User: A binder here has to cover a greasy, methionine-bearing helix and the strands beside it while accommodating charged residues at the edges. The target is an adenylate/guanylate cyclase domain-containing protein from Gammaproteobacteria.

Target sequence: MSLKEKIENKVTEIIDNDFEVTDITDVPNVDDSRLTFGNTGLRFEATVLYIDMRESTKLLNNHNRKTTAKLHMAYFHTIVSIANSLGGSVRSFNGDGMLVFFQGTTKQSLSTAVMSAMKMVYMLNNDDSKVKKKLEKYSALNFGIGLDYGKILCTKAGAYSGAS

Starting minibinder: MKKEEVIELLEEELEKYKKSKSISKEQLSEFIDFLKSFLEKVKESDDDESNKEFAETLEEIIKLFEKYLKK

Modelled complex:
């Protein structure tokens, strides 16, 4: 069987076969054994906080790899520390962007996500923050932040919101 | 926890930041604009009653932050 035929057969199988969705409550880990490449997914309700470094390609162009790694580690540590302190479930898509899931689409999960976003913006952008002072020595870093909410479909390929 | 209790927790955090002078008016205004953008996304959803309470809660959070912007 040719490579072309193998690809065509697998794509046809993926597209044509049923996709099995399991409804769950808790935010699953990225290595959850129920996540497979076999048309399966886990669905849960969450309030979602997204944060990323803007212009991360320029960071790599302007600094050596060790400096870029330090800036990424400081950024990730700040986000992870704040999210964990407020009960968020941190996930990373591409090393530059982070998703934080707050279980549920409730008043509590919304308020916790907003509080987390406020604290992250403070630590990364406020002139009184030693984190901001350390990072701005190397670059004028910009951070994008976003909120979303709803039923999240988590698969081996990634997480998908029903509203997007 | 009830909606009123959640708003009280947020107010307590805002008072801490105000007391410590940790947030500038510009930074608070930018954060309010961010929340308003999210509110518009929520209002554009075609969901019905479940989105109403979520949007109302977000509106109250925004009003709380705007109150502190004027101080």
């Amino acid at each position: 069987m040719s490579l072309k035929e193998k690809i065509e057969n697998k794509v046809t199988e993926i597209i044509d076969n049923d996709f099995e969705v399991t409804d769950i409550t808790d935010v699953p880990n990225v290595d959850d054994s129920r996540l497979t490449f076999g048309n399966t997914g886990l669905r849960f309700e969450a309030t979602v906080l997204y944060i990323d470094m803007r212009e991360s390609t320029k960071l790599l162009n302007n600094h050596n790899r060790k400096t870029t790694a330090k800036l990424h580690m400081a950024y990730f540590h700040t986000i992870v520390s704040i999210a964990n302190s407020l009960g968020g479930s941190v996930r990373s898509f591409n090393g530059d962007g982070m998703l934080v899931f707050f279980q549920g689409t409730t008043k509590q999960s919304l308020s916790t996500a907003v509080m987390s976003a406020m604290k992250m913006v403070y630590m990364l952008n406020n002139d009184d923050s030693k984190v901001k002072k350390k990072l701005e020595k190397y670059s004028a870093l910009n951070f994008g932040i976003g909120l979303d909410y709803g039923k999240i479909l988590c698969t081996k390929a990634g997480a998908y919101s029903g509203a997007s | 926890m009830k909606k009123e209790e959640v708003i009280e927790l947020l107010e307590e955090e805002l008072e801490k930041y105000k007391k410590s002078k940790s947030i500038s008016k510009e930074q608070l205004s930018e954060f309010i604009d961010f929340l308003k953008s999210f509110l518009e996304k929520v209002k554009e959803s075609d969901d019905d009653e479940s989105n109403k309470e979520f949007a109302e809660t977000l509106e109250e959070i925004i009003k709380l932050f705007e109150k502190y912007l004027k101080k």

How do they meet?

Advisor: The binder's three helices cover the target helix bearing L110, V114 and M118 and the strand from I145 to Y149, with salt bridges to target K107, K119 and D148. All structures and binding effects here are computed predictions, not experimental findings.

User: Explain what V42A does to binding.

Advisor: It is predicted to impair binding. Binder V42, in helix 2, rests against target Y149. The variant cannot be placed reliably, but alanine is plausibly too short to reach that ring. The starting design remains the incumbent, the best so far.

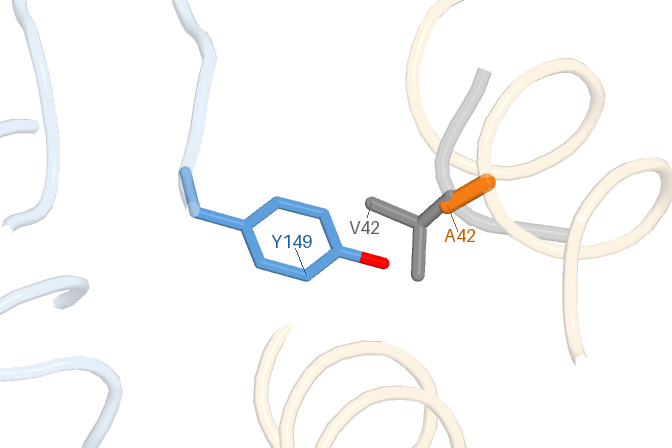
V42A beside target Y149, with the old side chain gray, the new one orange and target residues blue. Each close-up shows one of several predicted models, with close polar atoms joined by dashes; the text follows the consensus of the predictions, so the two can differ.

User: Should I expect T57A to boost binding?

Advisor: Yes, a boost is predicted. In helix 3, threonine touches target K107 and L110, whereas alanine keeps only K107. Alanine's greater helix propensity may outweigh the lost contact. T57A joins the incumbent.

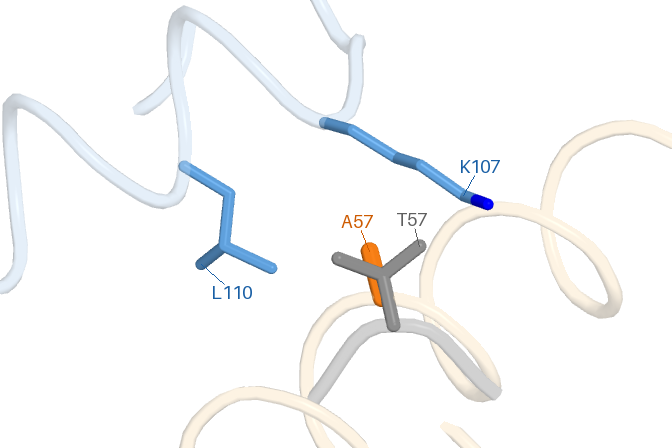
T57A with target K107 and L110.

User: State whether Y17E+S22F+F38I is favourable or unfavourable for binding.

Advisor: Strongly unfavourable in the prediction, so it is dropped. Binder Y17 covers target M118 and Y122, loop residue S22 meets target Y122 and N126, and binder F38 lies along target L147 to Y149. No dependable arrangement emerges afterwards. Losing aromatic cover could be responsible, but the changes are not separated.

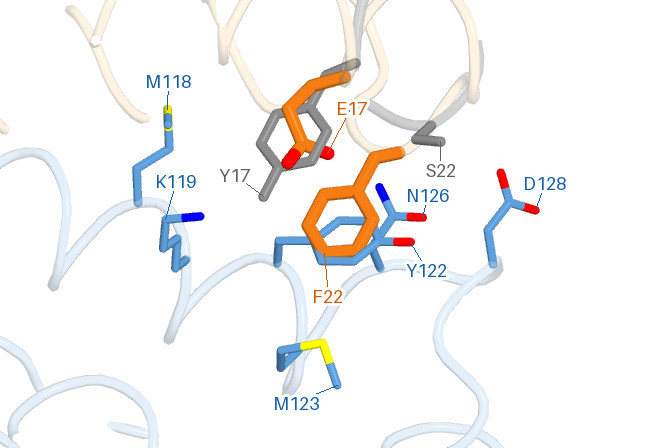
S22F and Y17E laid onto the earlier pose, near target M118, Y122 and N126.

User: What does E13D+F31V+F38I do to binding?

Advisor: It severely impairs predicted binding, and the incumbent stays. Binder E13 pairs with target K119, while F31 in helix 2 covers target V114, A117, M118 and V121. The new contacts are uncertain. All three side chains shrink and may fall short of their partners. F38I recurs, but again in company.

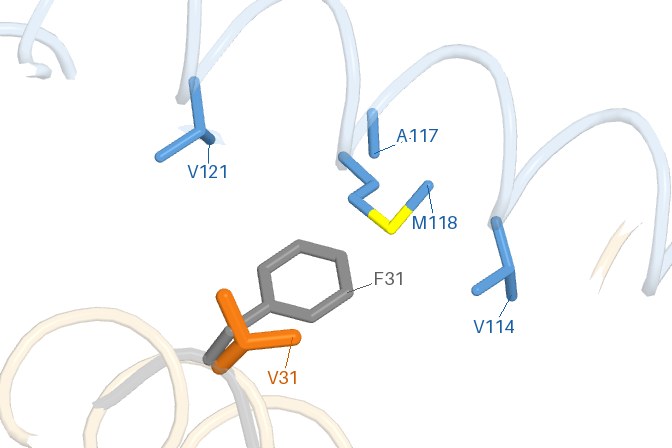
F31V laid onto the earlier pose, with target V114, A117, M118 and V121.

User: Should I expect F54D to strengthen binding?

Advisor: No, expect a steep decline. F54 in binder helix 3 nestles against target T105, L110 and Y149. The variant has no trustworthy placement; a small, charged carboxylate probably suits this largely nonpolar patch poorly. Phenylalanine stays.

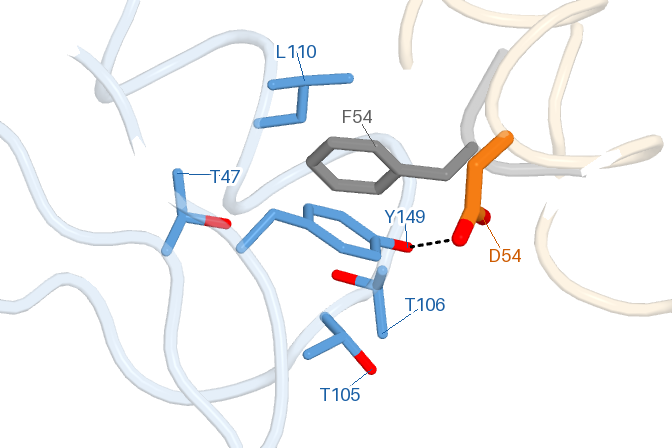
F54D among target T105, L110 and Y149.

User: Is L9F+F65Y favourable or unfavourable?

Advisor: Very unfavourable, as modelled, and neither is kept. L9 in helix 1 only grazes target M115, while F65 in helix 3 sits on target V114 and M118. Burying a hydroxyl or adding bulk might hurt, but without a reliable structure the cause is open.

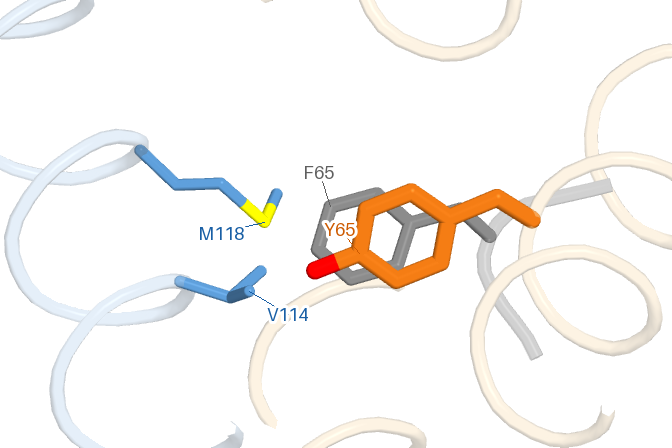
F65Y with target V114 and M118.

User: Explain what E13K does to binding.

Advisor: It is expected to weaken binding, so the incumbent holds. E13 in helix 1 touches target M118 and forms a salt bridge with target K119. Lysine's placement is unresolved, but it would presumably turn that attraction into repulsion.

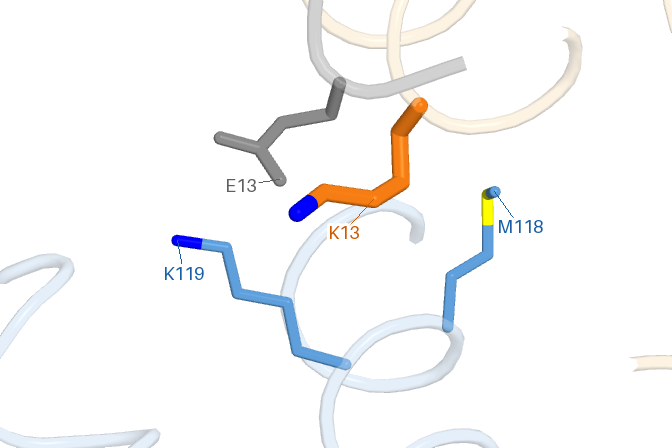
E13K with target M118 and K119.

User: Should I expect a boost from F34M?

Advisor: Yes, a large boost is predicted, making this the incumbent. In helix 2, phenylalanine lies against target I145, G146 and L147, and methionine retains I145 and L147. A flexible, nonpolar chain may fit the strand better than a rigid ring. Elsewhere, binder L10 takes over from L35 at target V114, binder K3 leaves target K107, and binder Q27 loses its hydrogen bond to target N126.

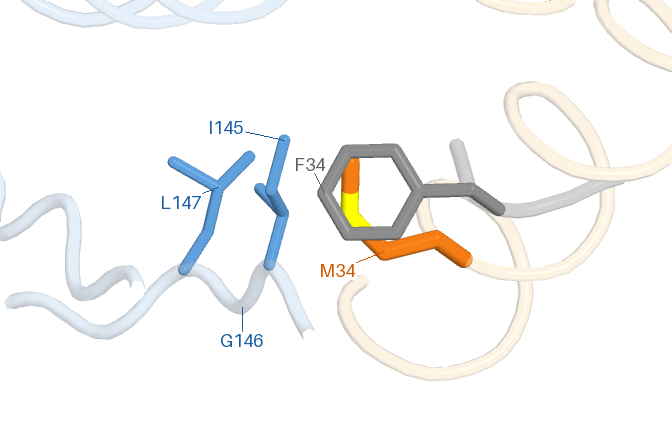
F34M against target I145, G146 and L147.

User: State whether F31L+F54Y is favourable or unfavourable.

Advisor: Favourable by prediction, and both carry forward. Binder L31 keeps target M118 and trades V114 and A117 for V121, which binder Q27 now touches too. Binder Y54 preserves the ring's contacts and adds a hydrogen bond to target T47. That bond is an appealing explanation, though this round cannot divide the credit.

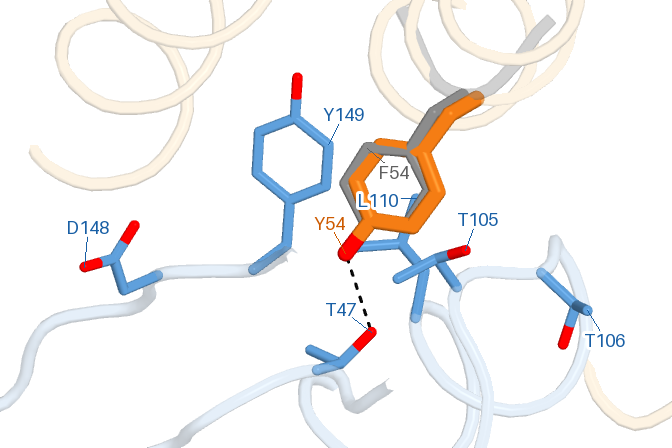
F54Y with target T47, T105, T106, L110 and Y149.

User: How does Q27N+L58Q affect binding?

Advisor: It sharply impairs computed binding and is discarded. Binder Q27 in helix 2 touches target V121, and L58 in helix 3 meets target L110. The variant's position is unclear. Either the shorter reach at 27 or a polar amide against leucine could be costly.

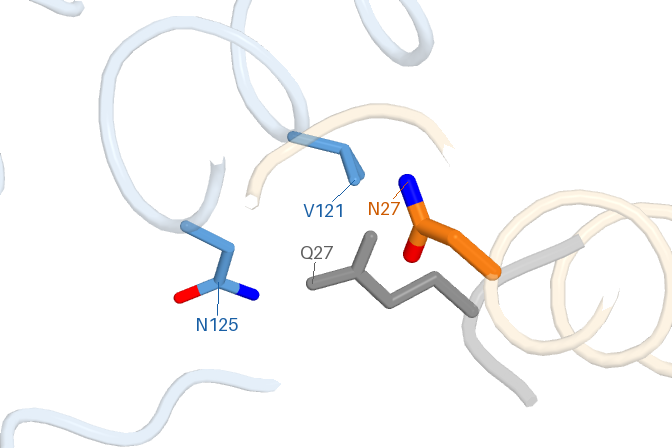
Q27N laid onto the earlier pose, near target V121 and N125.

User: Is K21G likely to boost binding?

Advisor: No, expect essentially no change. This binder loop position only brushes target N126 with either residue, suggesting that the side chain contributes little. The incumbent keeps lysine.

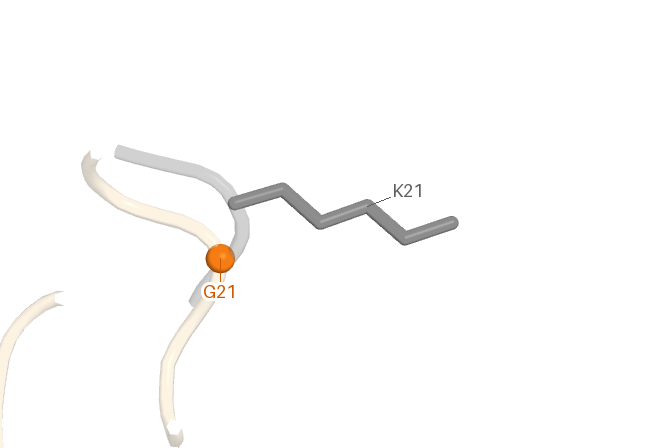
K21G, with no target residue close enough to draw.

User: Is V42I+L58F+E60Q favourable or unfavourable for binding?

Advisor: Markedly unfavourable in the model, so none is adopted. Binder V42 and L58 contact target Y149 and L110 respectively, and binder E60 forms a salt bridge with target K107. No convincing complex results. The larger side chains may crowd the interface, and glutamine gives up the charge pairing.

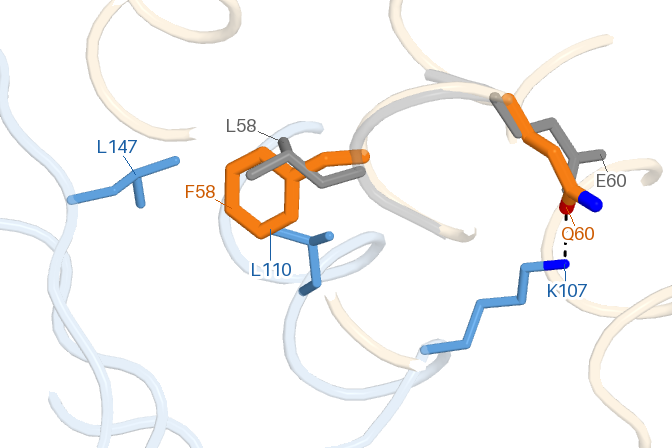
L58F and E60Q with target K107, L110 and L147.

User: Explain what K18M+S22F+L69A does to binding.

Advisor: It enhances predicted binding, and all three enter the incumbent. Like serine, binder F22 touches target Y122 and makes a backbone hydrogen bond to target N126, but it offers more nonpolar surface. Binder positions 18 and 69 have no lasting target contact before or after. They could still act through the fold, and contacts shift elsewhere, so F22 cannot take sole credit.

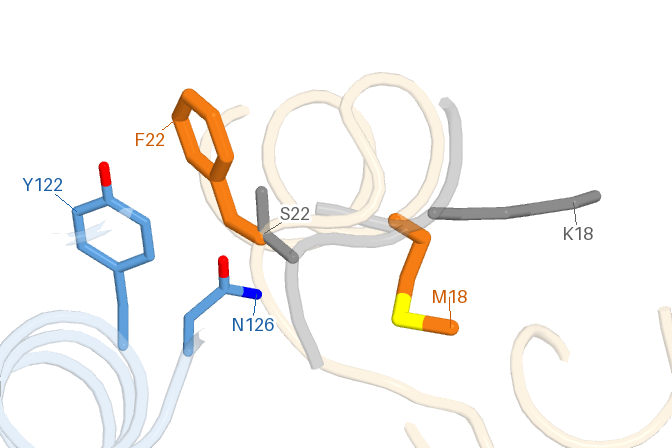
S22F and K18M, with target Y122 and N126.

User: Should I expect L58F alone to boost binding?

Advisor: No, expect a large decline; leucine stays. The ring keeps target L110 and reaches L147, but binder V6 loses target K107, and binder I23 loses target V121 and Y122. The extra bulk may lever distant parts of the interface apart.

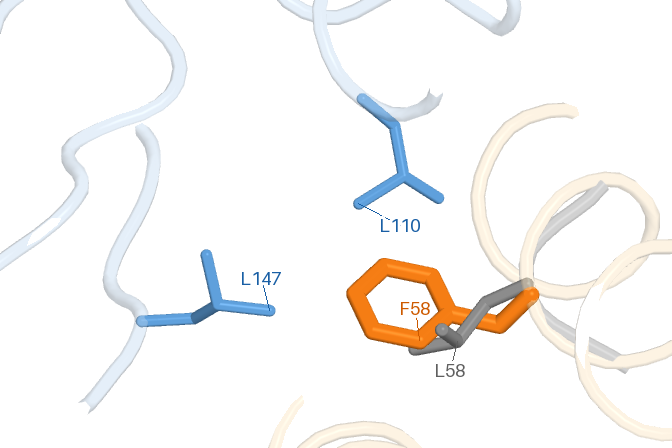
L58F with target L110 and L147.

User: State whether Q27L is favourable or unfavourable.

Advisor: Highly unfavourable, as predicted binding goes, so glutamine remains. Both residues touch target V121, but binder I23 moves from target V121 and Y122 to M118, and binder L10 loses target S111. Glutamine may help position the neighbouring loop, though its own contact does not explain the drop.

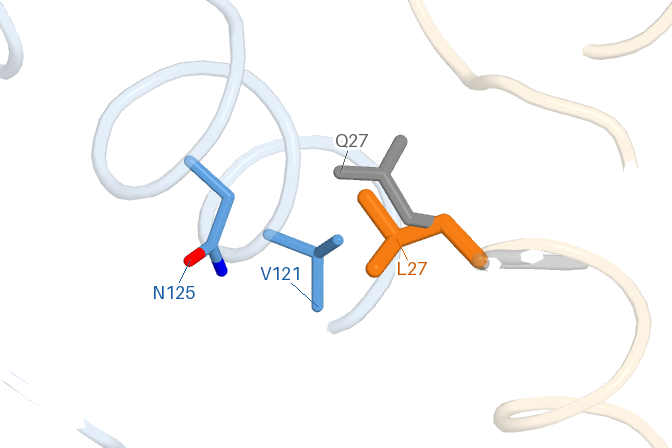
Q27L near target V121 and N125.

User: What does Q27I+I61L do to binding?

Advisor: It greatly impairs modelled binding and is set aside. Binder I27 still meets target V121, while binder I23 loses it. In helix 3, I61 spans target L110, S111 and V114, but leucine keeps only L110. Branching may matter there, although replacing Q27 could suffice.

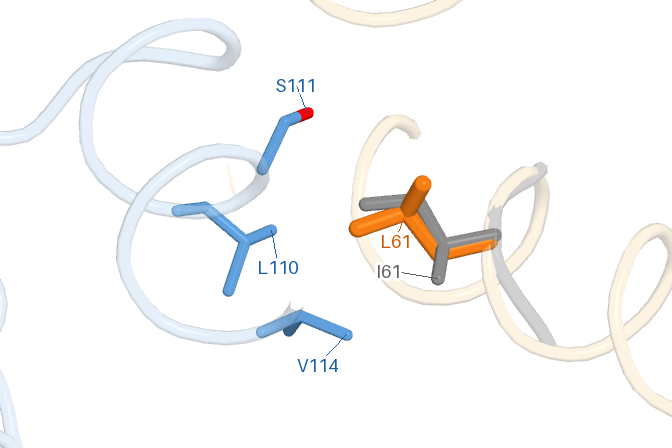
I61L with target L110, S111 and V114.

User: Which design is best overall?

Advisor: The incumbent carrying K18M+S22F+F31L+F34M+F54Y+T57A+L69A, which has a confidently modelled interface and is predicted to bind far better than the start.

Its sequence: MKKEEVIELLEEELEKYMKSKFISKEQLSELIDMLKSFLEKVKESDDDESNKEYAEALEEIIKLFEKYAKK

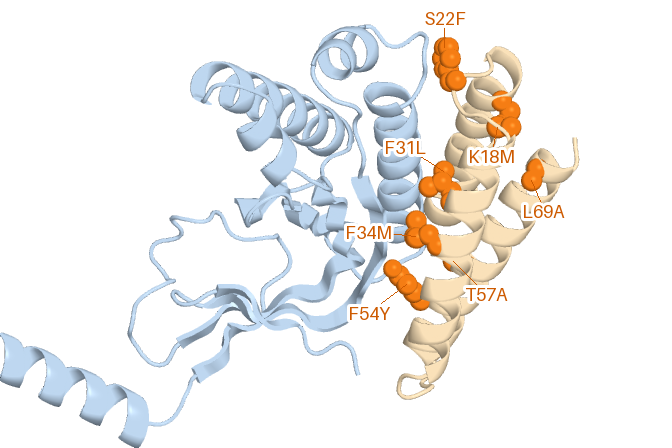
The final complex, with the target pale blue, the binder pale orange and the changed side chains as orange spheres.

User: What does this target want from a binder?

Advisor: The predictions favour closely fitted nonpolar side chains along the target helix, supplied by binder L10, Y17, L31, L58, I61 and F65, with a small alanine at 57. Against the target strand they favour flexible methionine at 34, alongside the retained F38 and V42. Binder position 54 appears to need a ring, with tyrosine able to reach target T47, and phenylalanine is accommodated at 22; both arrive with other changes.

At the edges, the favoured design pairs binder E13, E60 and K41 with target K119, K107 and D148 respectively, and keeps binder Q27. The single changes argue against a positive charge at 13, leucine at 27, trimming 42, aspartate at 54 and a bulky ring at 58.